Designing a minibinder against a DUF559 domain-containing protein

A loop glutamate just past an arginine-rich stretch is the most distinctive residue of this site on the target, a DUF559 domain-containing protein from Alphaproteobacteria. All structures and binding outcomes here are computational estimates, and none has been measured.

Target sequence: MDDWLHSRAKAMRREPALYERRLWAILRDRRLEGLKFRRQVVIGRYVADFVCLRHRLVVEADGPHHDDRAEDAARDDWLRGQSFQVLRFPNQQIENRPHEVLTAIIAATNEKLTRD

Starting binder, 94 residues: MSEEEEEEEDDRATERIIEFVQRRRKFLRRLEEEDKDKLDEDELIFLIAVLGLAEDLINAQMKKANPKNKKKLEKLLKKTEKYLSKAEKALAAQ

At the start, binder helix 1 pairs R23 and R24 with that glutamate, target E33, and rests F20 on target L113. Binder helix 2 lays I45, F46, A49, L53 and L57 across a surface that includes target I26, P98, L102 and L113. Each trial modifies the parent, the best design so far, and its substitutions carry forward only where stated.

1. Q: What does A49E in binder helix 2 do? A: It is predicted to be severely damaging. A49 nestles against target I26, P98 and L102, whereas the variant cannot be placed reliably on the target. Glutamate is probably too large and too polar for this nonpolar spot.

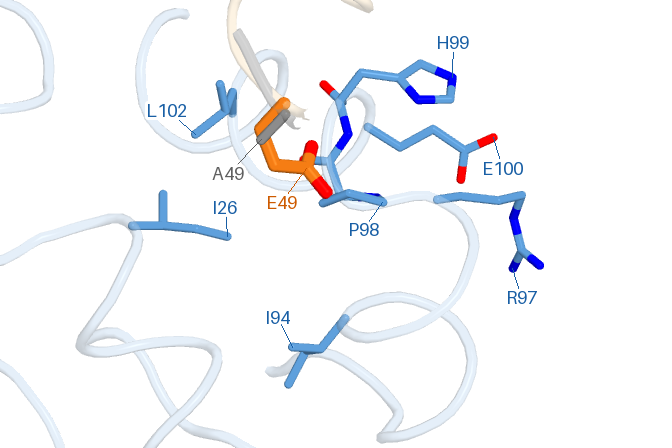
A49E laid onto the parent's pose, with the old side chain gray, the new one orange, and target residues including I26, P98 and L102 blue. These views use one predicted model apiece and draw its polar contacts as dashes; only those that persist from model to model count as bonds in the text.

2. Q: How do A13R, F20K, R24H and F46Y fare together? A: They underperform the parent in silico by a wide margin. Binder K20 trades packing on target L113 for a salt bridge to E33. Binder H24 loses the arginine's bonds to target R31 and E33, and binder R13 finds no lasting partner. Y46 keeps the packing on target I26 and R31 and adds a hydrogen bond to the R31 backbone. The new polar contacts apparently fail to cover the losses, but no single cause is isolated.

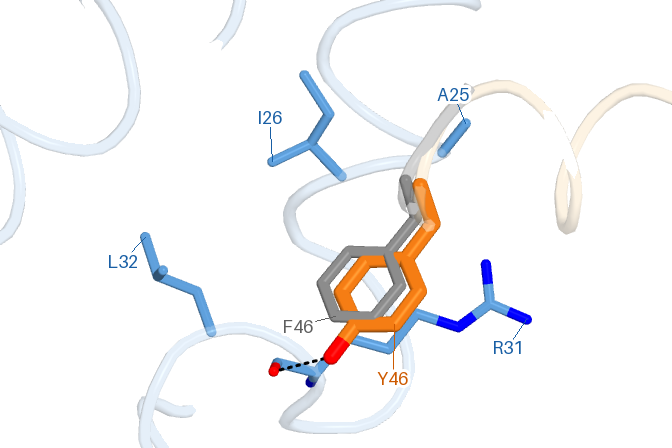
F46Y beside target A25, I26, R31 and L32.

3. Q: What follows from S2T, E9A, R16D and F46L? A: The set is computed to be highly unfavorable, and no dependable binding arrangement emerges. Binder S2 and E9 have no regular contacts, so suspicion falls on reversing the charge of R16, which lies against target T114 and R115, or on removing the F46 ring from target I26 and R31.

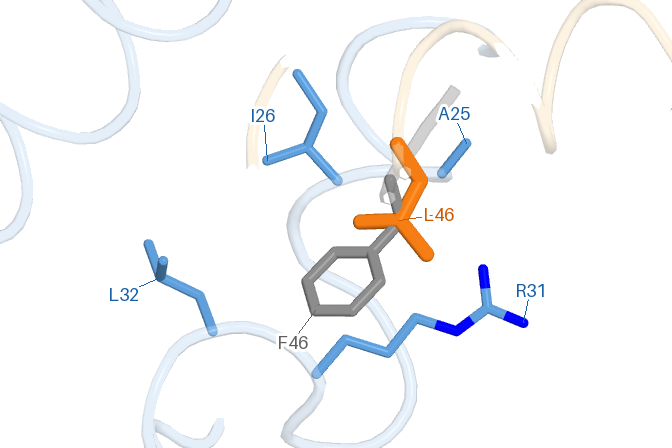
F46L with target I26, R31 and L32.

4. Q: How does a binder with F20W, E41S, V50M and L53V compare? A: It underperforms badly in silico. Binder W20 stays on target L113 and hydrogen-bonds to E33, M50 meets target L32 and L102, and V53 meets target H99 and L102. Binder positions 41 and 45 both lose touch with target R22. These mixed changes do not readily explain so large a decline.

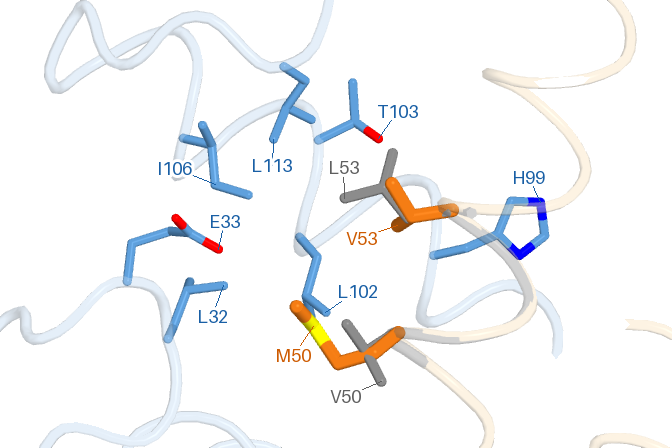
L53V and V50M among target L32, H99, L102 and I106.

5. Q: What is the effect of F20D, R23K, I45L and L53M? A: Heavy damage is predicted. All four positions touch the target in the parent, and the variant has no trustworthy placement. Putting aspartate where binder F20 covers the hydrophobic target L113 is a plausible cause, though the substitutions cannot be judged separately.

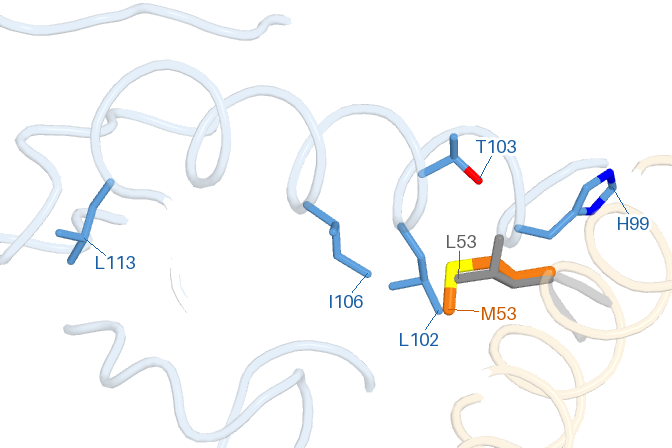
L53M near target L102, T103, I106 and L113.

6. Q: What happens with A13N, E41Q, G52N and K64Q? A: This combination is computed to be strongly unfavorable, leaving the binder's position uncertain. In the parent, A13, E41 and G52 only graze target T114, R22 and H99, respectively, and K64 has no settled partner. Such light contacts explain little, although a side chain at position 52 might crowd the target.

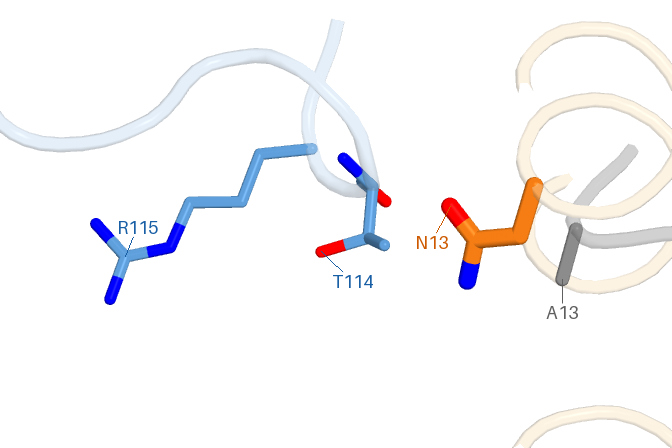
A13N next to target T114 and R115.

7. Q: What does T80V in binder helix 3 do? A: It is predicted to be tolerated, with no clear gain, so the parent stays. Neither threonine nor the similarly shaped valine engages the target, which fits a neutral result. Elsewhere, binder V50 settles onto target L102 without evident benefit.

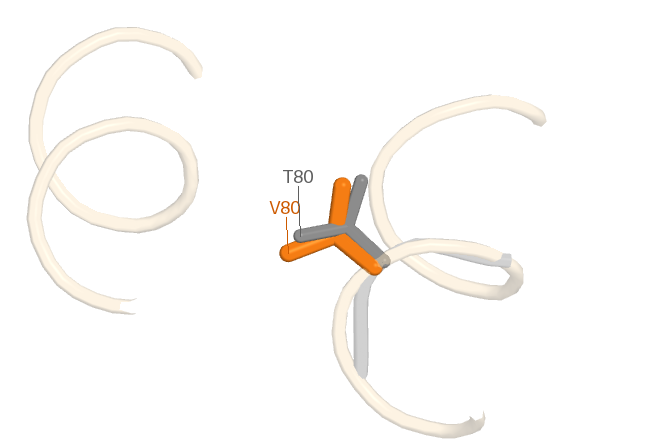
T80V, with no target residue near enough to draw.

8. Q: How do A13H and F20R in helix 1 perform? A: They run about level with the parent in silico and are not kept. Binder H13 lies against target T114 and R115, hydrogen-bonding to the latter's backbone. R20 still packs against target L113, bonds to the K112 and L113 backbone, and forms a salt bridge with E33 as binder R24 loses its own. Arginine's long stem may stand in for the ring, while the salt bridge merely changes hands.

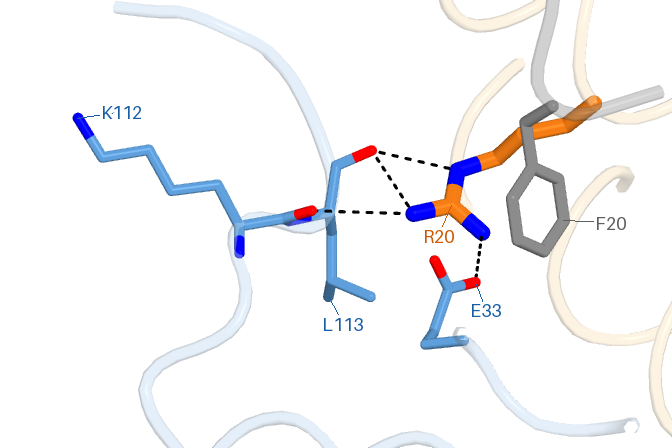
F20R with target E33, K112 and L113.

9. Q: What comes of R23M in helix 1? A: The substitution is computed to be unfavorable. Binder R23 forms a salt bridge with target E33, whereas uncharged methionine makes no sustained contact. Because this is the only change, it suggests that the charge pair contributes to predicted binding.

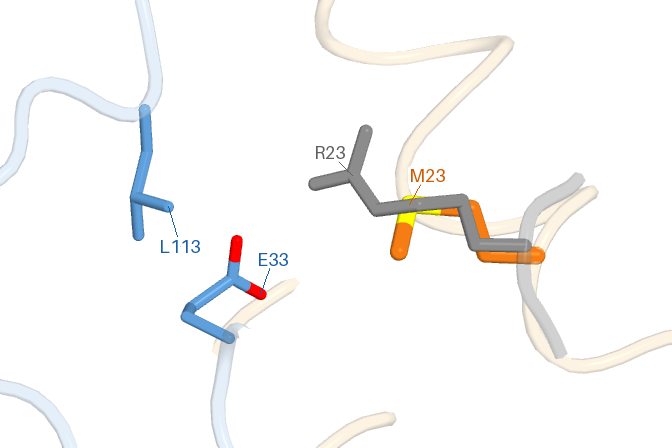
R23M near target E33 and L113.

10. Q: What do E9K and A13S in helix 1 do? A: The pair is computed to be roughly neutral and is left behind. Binder position 9 stays clear of the target with either charge, and S13 gives up only a faint touch on target T114, so little changes at the interface.

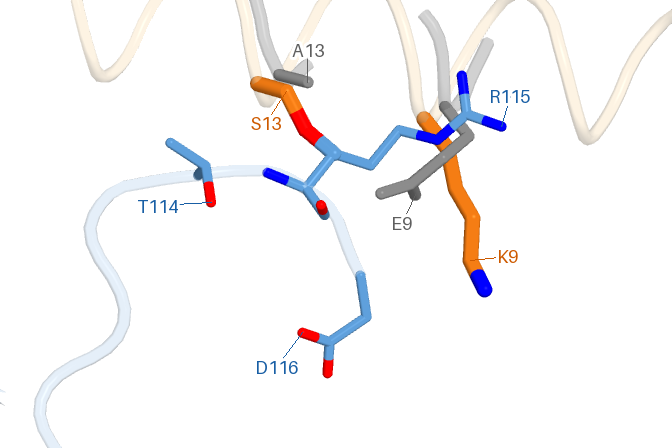
A13S and E9K with target T114, R115 and D116.

11. Q: How does L53I in helix 2 fare? A: It is predicted to be very damaging. Binder L53 rests on target L102, yet its isomer yields no convincing complex. Isoleucine branches right beside the backbone, which may spoil the fit here. The valine in trial 4 shares that shape.

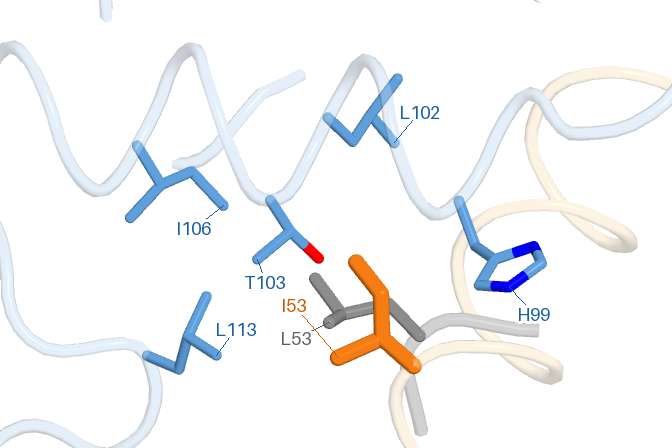
L53I beside target H99, L102, T103 and I106.

12. Q: What results from R24H and F27L in helix 1? A: The variant outperforms in silico and becomes the parent. Binder H24 gives up the salt bridge to target E33 and the hydrogen bond to R31, which it now only brushes. Position 27 has no persistent target contact before or after, while binder F46 gains packing on target L32. The contacts do not clearly explain the gain, but R24H, also present in trial 2, is evidently not always harmful.

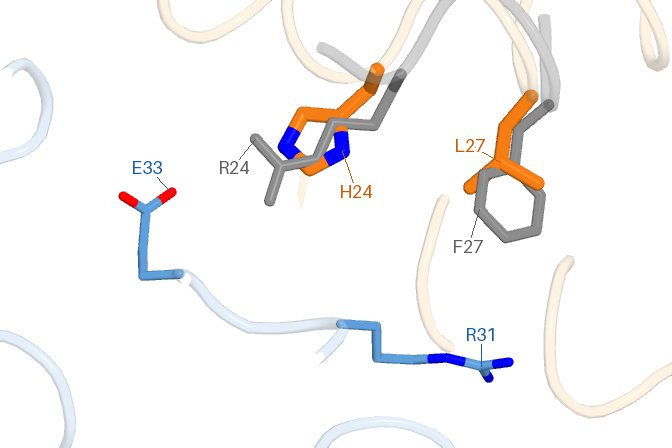
R24H and F27L near target R31 and E33.

13. Q: Where do E19R, F20L, V50I and G52I lead? A: They are computed to be deeply unfavorable, with no reliable docked arrangement. Binder E19 has no fixed partner, but F20L takes a ring away from target L113. V50I and G52I add bulk where the parent just skims target L102 and H99, so crowding is one possible cause.

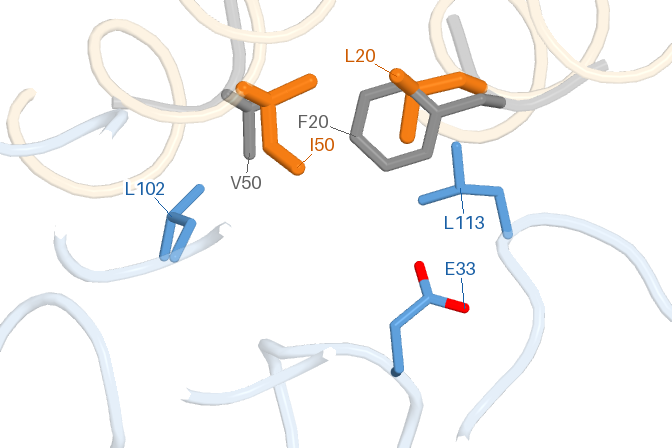
F20L and V50I laid onto the parent's pose, with target E33, L102 and L113.

14. Q: What does I45F in helix 2 do? A: It is predicted to be advantageous and is carried forward. In the parent, I45 lies against target A25, whereas F45 spreads over target R22, I26, I94 and P98. The broad ring probably fills this largely nonpolar patch better. Binder E41 also gains a salt bridge to target R22 and binder F20 meets target E33, while F46 lets go of target L32.

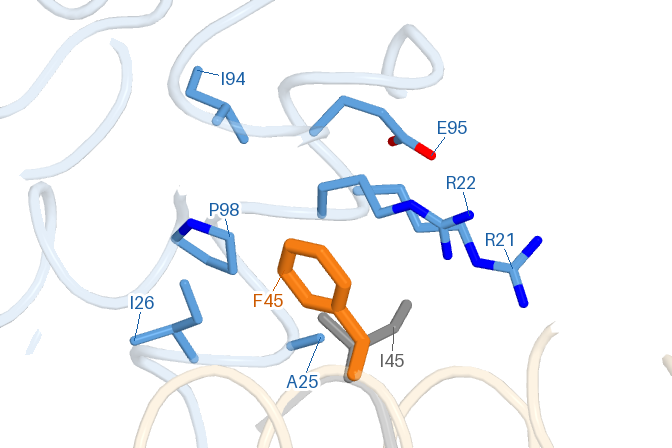
I45F among target R22, A25, I26, I94 and P98.

15. Q: How do R16D and D42E compare with the parent? A: They underperform in silico. Binder D16 touches target T114 in place of K112 and R115. E42 keeps target A25 and the salt bridge to R28, but binder positions 41 and 42 both lose salt bridges to target R21. Either the longer acid or the loss of arginine's reach could be responsible.

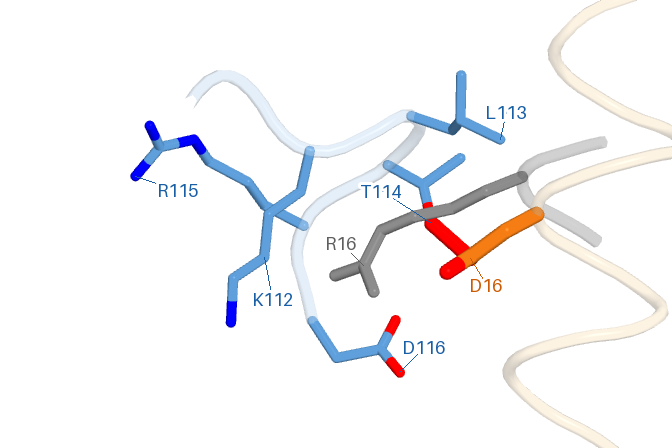
R16D with target K112, T114, R115 and D116.

16. Q: What is the effect of A13K, L53M, E55R and A60R? A: The set is computed to be favorable and gives the new parent. Binder M53 keeps target L102 and extends to T103, I106 and L113. Binder K13 and R60 hydrogen-bond to the backbone of target D116 and T114, respectively, where the alanines make no regular contact. Binder R60 and K64 gain salt bridges to D116, while R55 only grazes target H99. Wider packing and charge pairing may both help, but neither is isolated, and L53M also appears in the damaging set of trial 5.

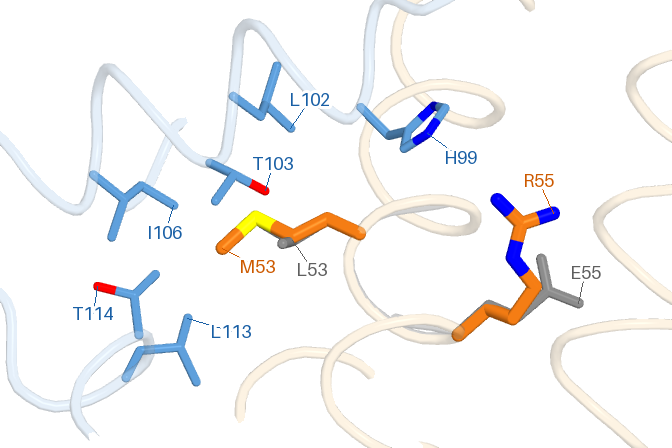
L53M and E55R with target H99, L102, T103, I106 and L113.

17. Q: What happens with D42S and G52S in helix 2? A: The pair is predicted to be damaging. Binder S42 exchanges the salt bridge to target R21 and packing on A25 for a hydrogen bond to R31. S52 presses against target H99, and binder R16 picks up target L113. Losing an acid among arginines is a likely cost, though replacing the glycine may also matter.

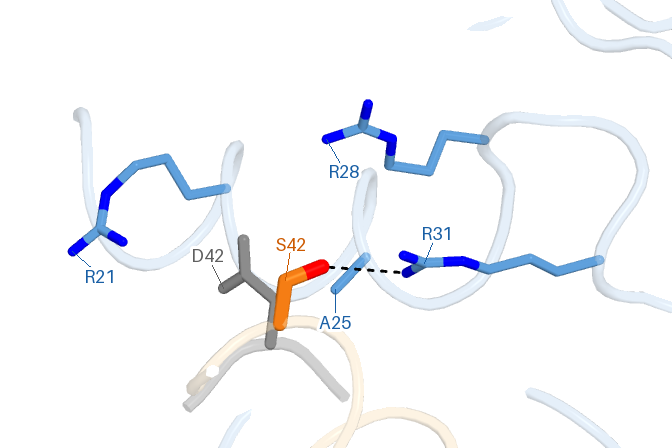
D42S among target R21, A25, R28 and R31.

The best design overall comes from trial 16 and carries A13K, R24H, F27L, I45F, L53M, E55R and A60R. It far outperforms the starting binder in silico, and its interface is predicted with confidence.

Final sequence: MSEEEEEEEDDRKTERIIEFVQRHRKLLRRLEEEDKDKLDEDELFFLIAVLGMARDLINRQMKKANPKNKKKLEKLLKKTEKYLSKAEKALAAQ

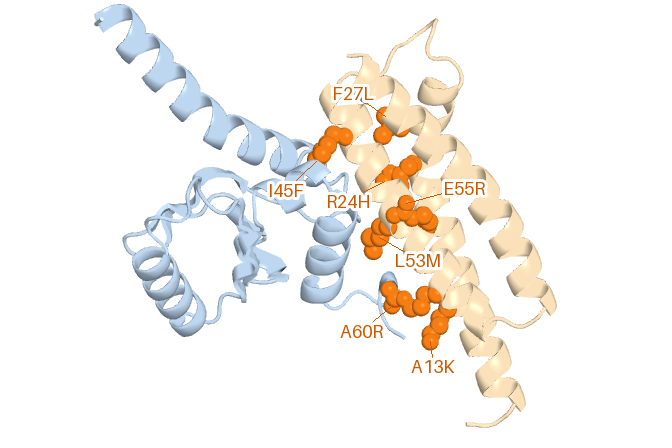
The final complex, with the target pale blue, the binder pale orange, and side chains that differ from the start as orange spheres.

The predictions favor a closely fitted hydrophobic face on binder helix 2. It has phenylalanines at 45 and 46 around target I26, a small alanine at 49 against target P98 and L102, and V50 and L57 on target L102 and L113, respectively. Position 53 suits leucine or, with the other changes of trial 16, methionine. On helix 1, position 20 appears to need a side chain that covers target L113, as phenylalanine and arginine do.

Around this core, the predictions favor complementary charges: binder R23 for target E33, binder E41 and D42 for target R22 and R21, and binder K13, R60 and K64 near target D116. They argue most directly against glutamate at 49, isoleucine at 53 and an uncharged methionine at 23. Replacing binder R16, D42, F46 or G52 also looks risky, although that evidence comes only from combined substitutions.